# Shaping a minibinder against an HTH merR-type domain-containing protein

The target was an HTH merR-type domain-containing protein from Lactobacillaceae.

Target sequence: MEEKYSKEDIQDYSDRVHKLMQDLDLSIGIGGLSRTCNVPQSKIRYWEQKGYIRCQKGDKNTSHRYPYSSIIKVELIKSFLNSGYTLTKAAEKAEVFDKTGSLLHRIAKQRFNCIDVINERPAIDMGPLKDDPDKHVYFVDYDGDLEAQIIKKS

Starting binder: SMLFHFIFYLYFFRVEIIFLLYIDALKKSGEFSDDEIQEKADKLAEKLILKYKKKAKKLAKELQ

Computed backbone of the complex, before any changes:
């Protein structure tokens, strides 16, 4: 198979993916959250009142929408409650695990800059170094073997 | 277990990519209002989340 993908086609695809990730806030309503986690809505509303579950910010009169990460956080709270912790302690432990467990997810959402080609291979530009913004972290795909590289952008 | 929750987080990458592509396709079709797209996305989201929750539980059990 001969590939005719131009750099312009790759850039266009990359721009579309980037825009979708930046513009879309994936969310679930309280009904879906309740059903997927098998936790009554009244408990979810109570945990939200206590600050253990946070809805997405929005207009004051709209129905509550929750980021998808809330699904895992509700499951964590439920799991710790079932292990015998108080609600306050279960929520504390769930927050710690959620922050740690969500890191890979947050890396993908916050650091993705674009799809690129490096050394004729697919690559993902993960954005600039904090203290050296001319240099970007890249992951370059050598036939399934990802290499982390620092590449100076012009 | 904690292993279940980490595996479930990893599956969220797949779920989110599927939704981004699905929503983009619906918008490009021009056939659906924003409200209709949100409703379709919510239905698919619940189905896929439940599917990958079940898969994560199974894999966590096998690795324990």
């Amino acid at each position: 198979m001969e590939e005719k993908y131009s750099k312009e086609d790759i850039q266009d695809y990359s721009d579309r993916v980037h825009k979708l990730m930046q513009d879309l806030d994936l969310s679930i309503g309280i009904g879906g959250l309740s059903r997927t986690c098998n936790v009554p809505q009244s408990k979810i509303r109570y945990w939200e009142q206590k600050g253990y579950i946070r809805c997405q910010k929005g207009d004051k009169n709209t129905s509550h929408r929750y980021p998808y990460s809330s699904i895992i956080k509700v499951e964590l709270i439920k799991s710790f409650l079932n292990s015998g912790y108080t609600l306050t302690k279960a929520a504390e432990k769930a927050e710690v695990f959620d922050k740690t467990g969500s890191l890979l997810h947050r890396i993908a959402k916050q650091r993705f800059n674009c799809i690129d080609v490096i050394n004729e291979r697919p690559a993902i530009d993960m954005g600039p170094l904090k203290d050296d913004p001319d240099k970007h972290v890249y992951f370059v795909d050598y036939d399934g073997d990802l290499e982390a590289q620092i590449i100076k952008k012009s | 277990s904690m292993l279940f929750h980490f595996i479930f987080y990893l599956y969220f990458f797949r779920v989110e990519i599927i939704f981004l592509l699905y929503i983009d396709a619906l918008k490009k079709s021009g056939e659906f209002s924003d409200d209709e797209i949100q409703e379709k996305a919510d239905k698919l989201a619940e189905k896929l989340i439940l599917k990958y929750k079940k898969k994560a539980k199974k894999l966590a059990k096998e690795l324990q």

All structures and outcomes here are computed predictions, with no experiment behind them.

## The charged rim near target Arg65 and Arg16

The first variant was Gln38Arg, in the binder's second helix, where the glutamine only grazed target Arg65. Checked computationally, it looked like a wash, so the starting design remained the baseline, the best design so far. The new arginine put a positive charge near that of Arg65. Long side chains at a rim can often turn toward water, which may be why this cost nothing evident.

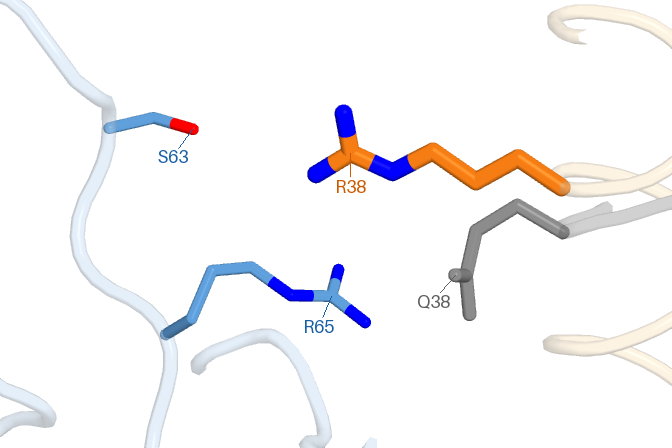
Gln38Arg beside target Ser63 and Arg65, with the old side chain gray, the new one orange and target residues blue. Here and below, any dashes link polar atoms that lie close in one sampled model; the text goes by what most predictions agree on, which may be fewer bonds.

Tyr11Met/Lys28Asp changed the first helix, where Tyr11 had no lasting target contact and Lys28 sat near the similarly charged target Arg16. Predicted binding stayed put. Neither new residue settled against the target, so reversing the charge produced no salt bridge. Elsewhere, binder Glu16 and Leu21 picked up contacts with target Leu24 and Leu20 while binder Ile23 and Asp24 gave theirs up, perhaps an even trade.

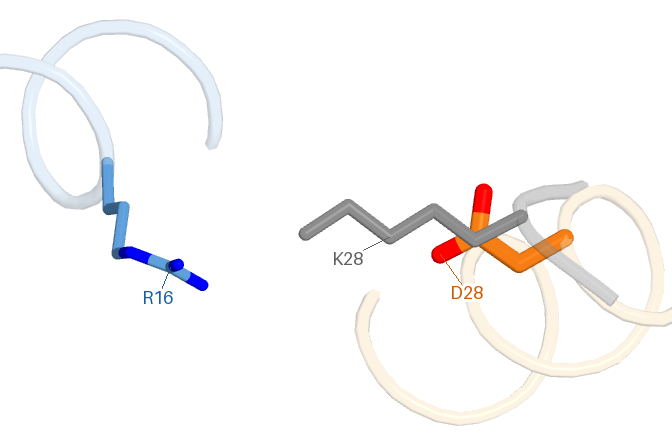
Lys28Asp next to target Arg16.

Lys28Arg kept the positive charge that the lysine had held near target Arg16. In a word, the prediction was neutral. The arginine rested against Arg16, with the like charges still close. Since lysine, aspartate and arginine all fared alike, charge at this position seemed to matter little.

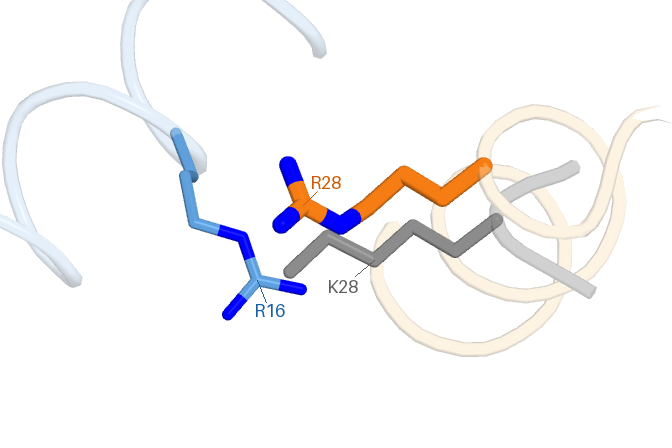
Lys28Arg next to target Arg16.

## Along the target helix from Tyr68 to Ser79

Phe12Val shrank a first-helix side chain that lay against target Tyr68, Ile71 and Ile72. With this change, the target was predicted to be held more tightly, and the variant became the baseline.

Of those target residues, valine touched only Tyr68, but the surroundings shifted. Binder Met2 reached target Leu76, binder Glu16 reached target Leu24, and binder Tyr9 moved its hydrogen bond from target Asp98 to the backbone of Gly101. Binder Phe19 came away from target Leu26 and Tyr68. Possibly the rigid ring at position 12 had kept the helix from seating well.

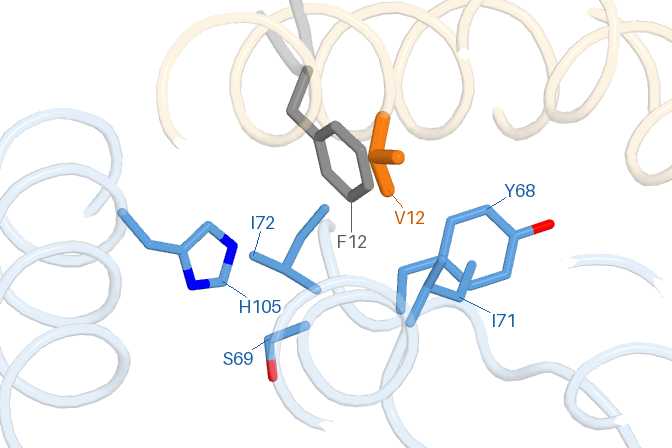
Phe12Val among target Tyr68, Ser69, Ile71, Ile72 and His105.

Lys53Asn altered the second helix. The lysine hydrogen-bonded to the backbone of target Thr36 and formed a salt bridge with target Glu75, though it also lay near target Lys78. By the model's reckoning, this variant was a weaker binder than the baseline. Asparagine managed only a hydrogen bond to Glu75. Lysine's reach and charge were probably worth more than any relief from repulsion by Lys78.

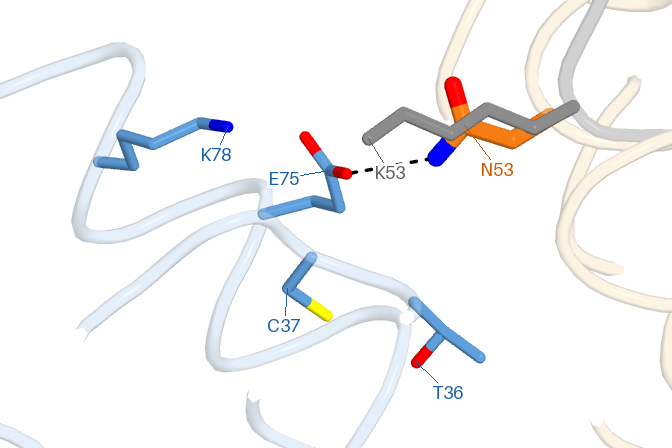
Lys53Asn with target Thr36, Cys37, Glu75 and Lys78.

Phe6Val replaced a first-helix ring that only brushed target Phe97. In the calculation, it looked like a draw. Valine made steadier contact with Phe97, while binder His5 lost touch with that residue and binder Asp24 met target Leu20. The large ring had apparently contributed little.

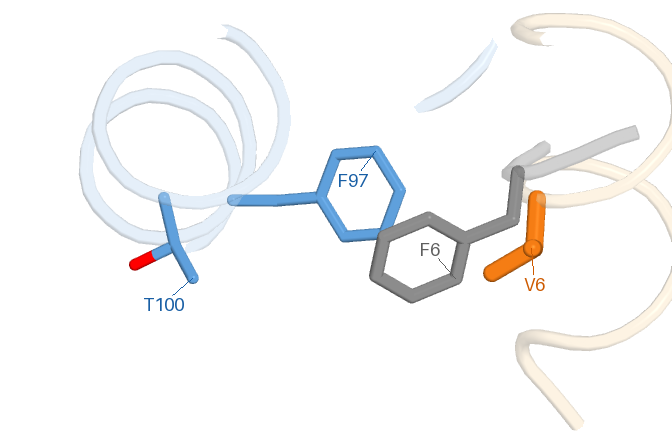
Phe6Val near target Phe97 and Thr100.

Next door came His5Tyr. The histidine rested on target Glu75, Leu76 and Phe97 and hydrogen-bonded to target Ser79. Modelled binding held steady. Tyrosine reproduced all of these contacts, plausibly because it too combines a flat ring with a polar group.

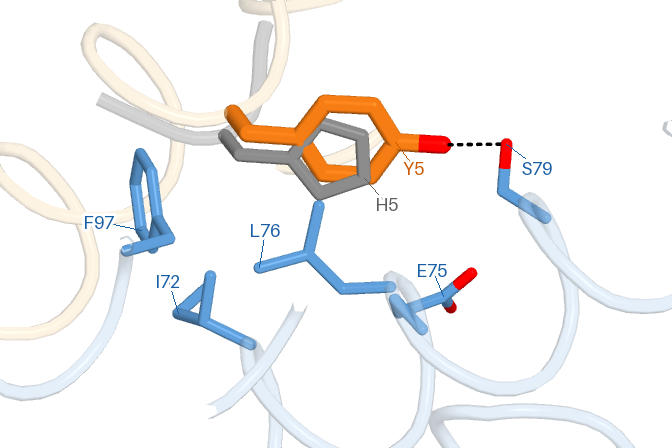
His5Tyr with target Ile72, Glu75, Leu76, Ser79 and Phe97.

His5Phe put a purely nonpolar ring at the same site, in place of the one that bonded to target Ser79. The computed verdict, in a word, was even. Phenylalanine kept histidine's packing partners and leaned on Ser79 without a hydrogen bond, while binder Met2 lost target Leu76. On this baseline, packing seemed able to stand in for the bond. His5 stayed.

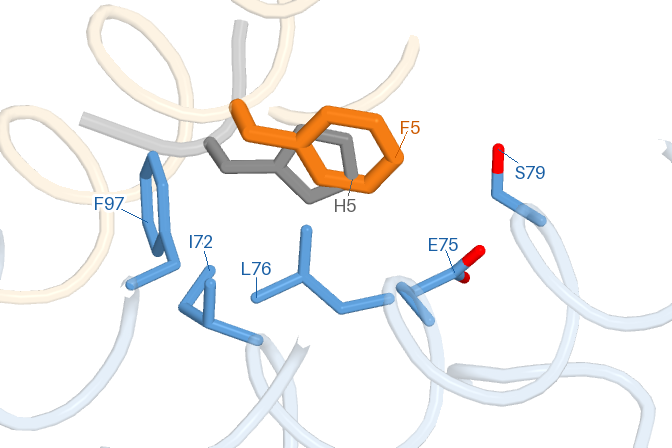
His5Phe with target Ile72, Glu75, Leu76, Ser79 and Phe97.

## Target Arg35, Arg65 and the Leu24 loop

Asp42Met/Glu46Ser removed two acids from the second helix. Asp42 formed a salt bridge with target Arg65, and Glu46 both lay along target Arg35 and paired with its charge. With these changes, the target was expected to be held far more weakly. The binder could no longer be placed reliably, leaving no new contacts to read. Losing the salt bridges was a likely cause, though the variant could not separate the two changes.

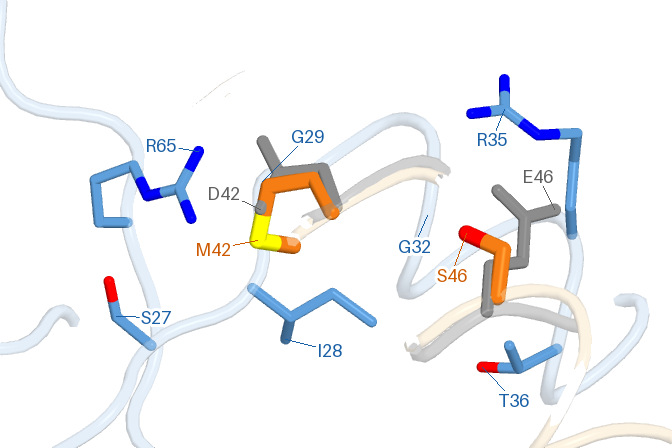
Asp42Met/Glu46Ser laid onto the earlier design's pose, with target Ser27, Ile28, Gly29, Gly32, Arg35, Thr36 and Arg65.

Glu16Pro fell in the middle of the first helix, where the glutamate touched target Leu24, Leu26 and Tyr68. The model judged this a far weaker binder than the baseline and gave no dependable bound structure. Proline lacks the backbone NH that a helix uses for hydrogen bonding, so it may have distorted this stretch as well as removing the long side chain that reached the target loop.

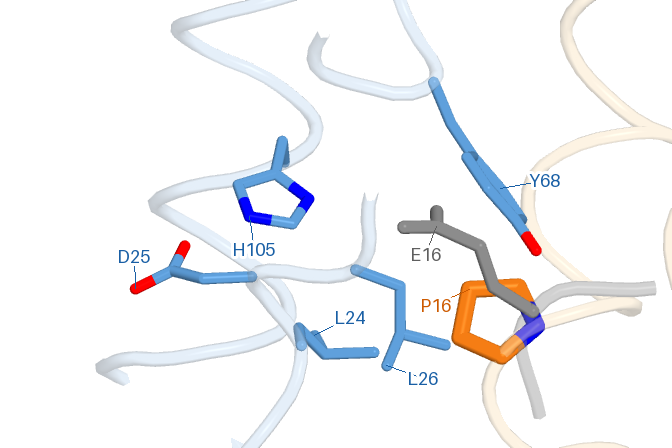
Glu16Pro with target Leu24, Asp25, Leu26, Tyr68 and His105.

Glu46Asp shortened by one carbon the acid that lay along target Arg35 and bridged to it. When computed, it looked like a downgrade. Aspartate kept the salt bridge but lost the packing. This suggested that charge alone was not enough, and that glutamate's extra length helped it nestle against the arginine.

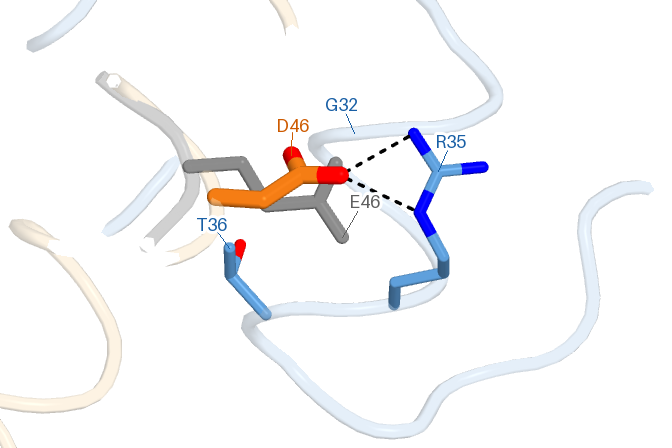
Glu46Asp with target Gly32, Arg35 and Thr36.

Phe13Met exchanged a first-helix ring touching target Leu24 and His105 for a flexible nonpolar chain. Predicted binding was about unchanged. Methionine held on to His105, although neither it nor binder Glu16 now touched target Leu24. An aromatic ring did not appear essential here, but the baseline kept Phe13.

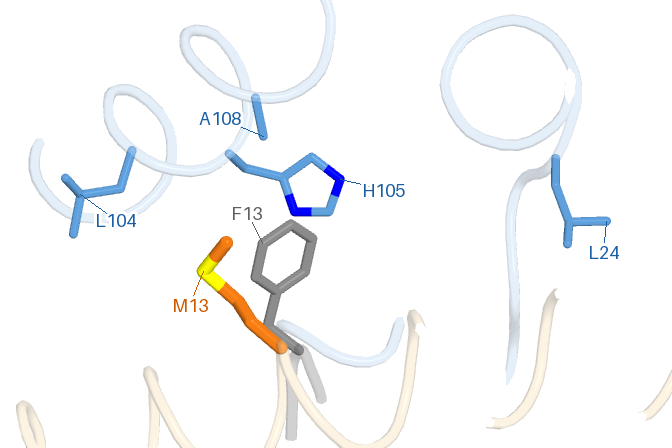
Phe13Met with target Leu24, Leu104, His105 and Ala108.

Glu16Leu/Leu20Tyr changed two binder residues a helical turn apart. Glu16 contacted target Leu24, Leu26 and Tyr68, and the binder's Leu20 sat against the target's Leu20, Leu24 and Leu26. In brief, the prediction was far worse. No trustworthy binding arrangement emerged, so contacts could not explain the drop. Leucine may have been a poor substitute for the polar glutamate, tyrosine may have been too bulky, or both.

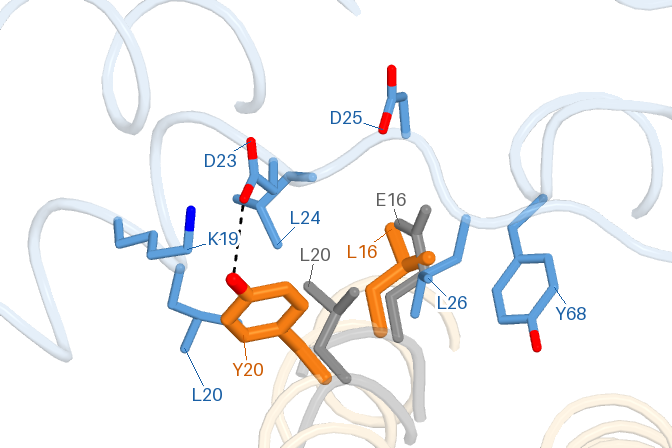
Glu16Leu/Leu20Tyr with target Lys19, Leu20, Asp23, Leu24, Asp25, Leu26 and Tyr68.

Leu20Lys placed a charged residue where the binder's leucine met that same cluster of target leucines. The target was predicted to be gripped more tightly, and the change joined Val12 in the baseline.

Lysine kept the contacts with target Leu20, Leu24 and Leu26 and added target Asp23. Binder Val12 gained target Ile71, binder Ile23 gained target Leu26, and binder Lys28 no longer sat near target Arg16. Lysine's hydrocarbon stem can do much of a leucine's work, and its positive tip probably suited the acidic Asp23, although no salt bridge was seen.

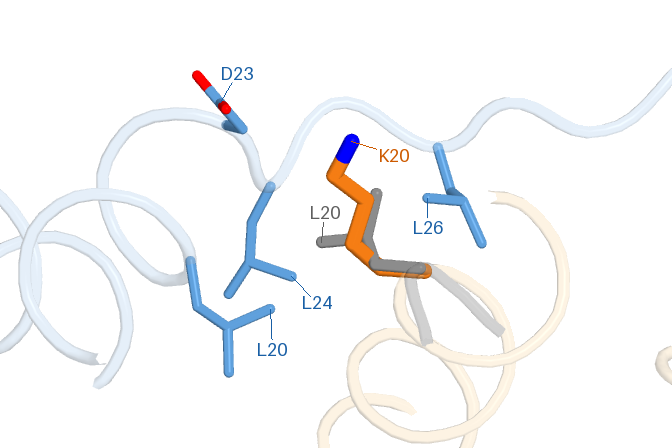
Binder Leu20Lys with target Leu20, Asp23, Leu24 and Leu26.

## Around target Ile71 and Ile72

Tyr9Gln removed a first-helix ring that touched target Ile72, Gly101, Ser102 and Leu104 and hydrogen-bonded to the Gly101 backbone. On a computational check, it looked like a wash, and it was not carried forward. Glutamine retained only Ile72, which implied that tyrosine's other contacts added little on balance.

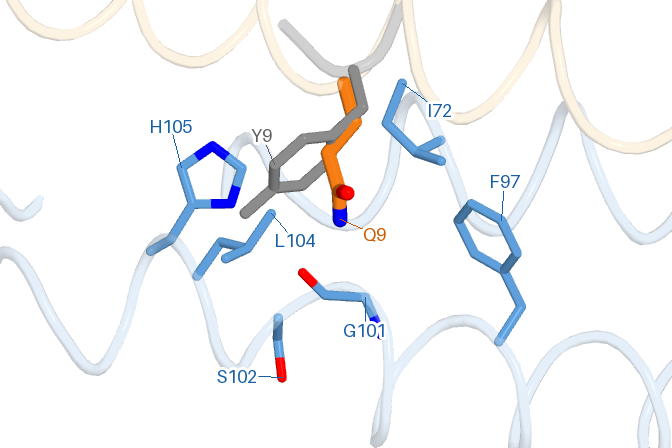
Tyr9Gln with target Ile72, Phe97, Gly101, Ser102, Leu104 and His105.

Tyr9Pro/Val12Met replaced that same tyrosine, which spanned target Ile72 and the Gly101 region, along with the valine that by now touched target Tyr68, Ile71 and Ile72. Predicted binding went up, and both changes entered the baseline.

Pro9 sat against target Ile72, and its backbone hydrogen-bonded to target Tyr68. Met12 kept valine's partners. Binder His5, Phe13 and Val15 gained packing against target Ser79, Ala108 and Leu26, respectively. Meanwhile binder Phe8 left target Ile71, and binder Lys20 and Ile23 left target Leu26.

Flexible methionine may have filled the patch without the rigidity of phenylalanine, and compact proline may have let the helix sit differently. Neither change was tried alone, so the credit belonged to the pair.

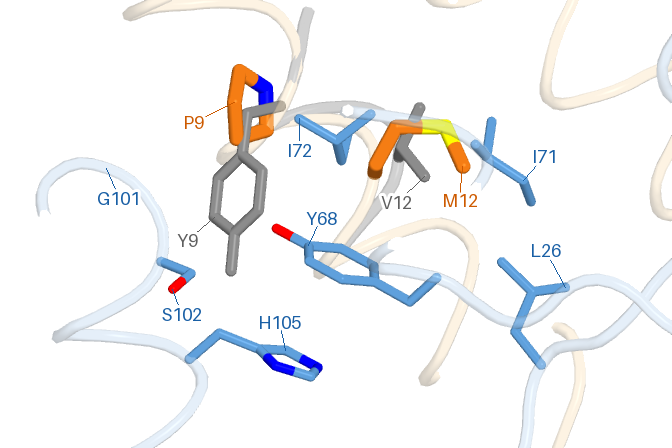
Tyr9Pro/Val12Met with target Leu26, Tyr68, Ile71, Ile72, Gly101, Ser102 and His105.

Met12Gln swapped the side chain lying on target Tyr68, Ile71 and Ile72 for a polar one of similar length. By the model's estimate, this was a far weaker binder than the baseline, and its position on the target became uncertain. Burying an amide against a largely nonpolar patch means stripping water from it with little in return, which was the likely penalty.

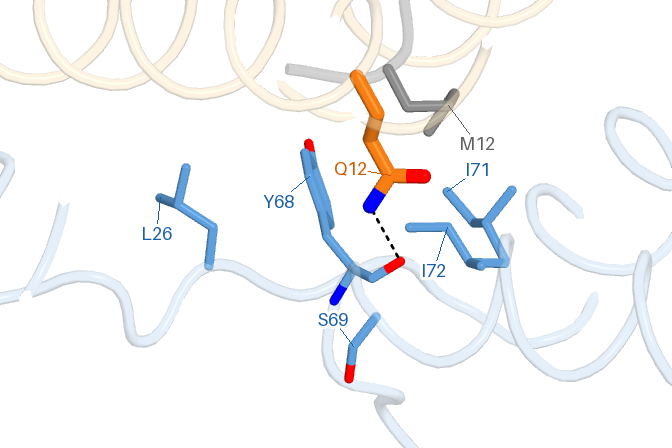
Met12Gln with target Leu26, Tyr68, Ser69, Ile71 and Ile72.

## The flanks at target Ser79 and Thr36

His5Phe came up again, now on the baseline carrying Pro9, Met12 and Lys20. Here the histidine touched target Glu75, Leu76 and Ser79 and hydrogen-bonded to the serine. With phenylalanine, the target was predicted to be held more weakly.

The ring kept the packing and added target Phe97, but the hydrogen bond went. Binder Met2, Phe8 and Glu16 also lost target Phe80, Glu75 and Tyr68, respectively. Because the same change had been neutral earlier, the missing bond was unlikely to be the whole story. The altered helix may have had less freedom to accommodate the larger ring.

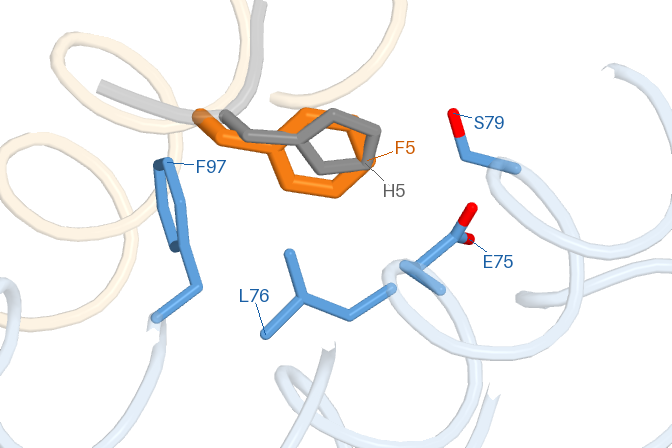
His5Phe with target Glu75, Leu76, Ser79 and Phe97.

Phe4Asn/Ile49Asn made a nonpolar residue in each helix polar. Phe4 only skimmed target Glu75, whereas Ile49 rested on target Ile28 and Thr36. Summed up, the prediction was much worse, with no reliable placement of the binder. Ile49's closer involvement made it the likelier cause, but the changes were not separated, and either might also have unsettled the binder's own fold.

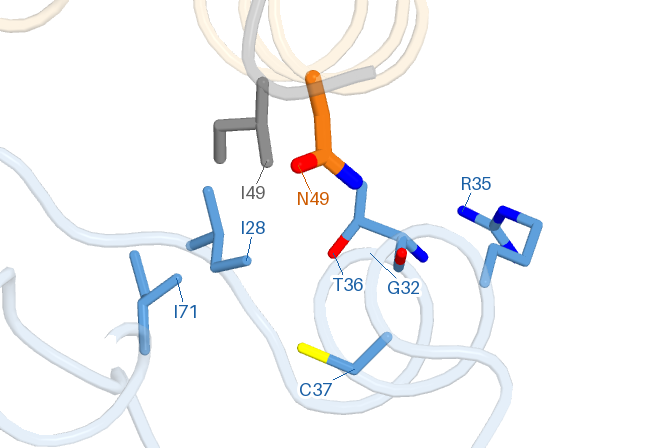
Ile49Asn, with the variant laid onto the earlier design's pose, beside target Ile28, Gly32, Arg35, Thr36, Cys37 and Ile71.

## The whole interface

The best design overall was the one produced by Tyr9Pro/Val12Met. It differed from the start by Tyr9Pro/Phe12Met/Leu20Lys, was predicted to bind far better, and had a confidently modelled interface.

Final binder: SMLFHFIFPLYMFRVEIIFKLYIDALKKSGEFSDDEIQEKADKLAEKLILKYKKKAKKLAKELQ

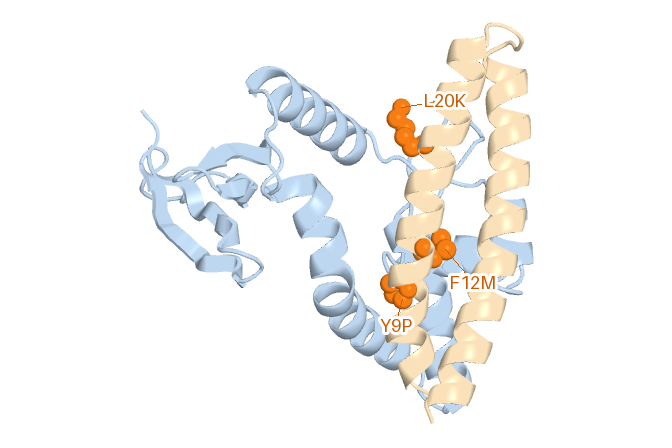
The whole final complex, with the target pale blue, the binder pale orange and the side chains that differ from the start as orange spheres.

On the binder's first helix, the predictions favored a nonpolar, nonaromatic side chain at position 12, facing target Tyr68, Ile71 and Ile72. Methionine paired with Pro9 did best. Along the target's Leu24 loop, they favored Glu16 and Lys20, whose long stems can pack against leucines while ending in charged tips. Histidine was the safest choice at position 5, offering both a ring and a hydrogen bond to target Ser79, and position 13 accepted either phenylalanine or methionine.

On the second helix, they favored keeping complementary charges with enough reach: Asp42 for target Arg65, Glu46 for target Arg35 and Lys53 for target Glu75, with nonpolar Ile49 among them. The support for Asp42 and Ile49 came only from paired changes. Binder positions 6, 11, 28 and 38 were indifferent to the substitutions tried.

The things to avoid, by these predictions, were a polar side chain at position 12, proline at 16, leucine at 16 together with tyrosine at 20, asparagines at both 4 and 49, and shortening or removing the second helix's salt-bridging side chains.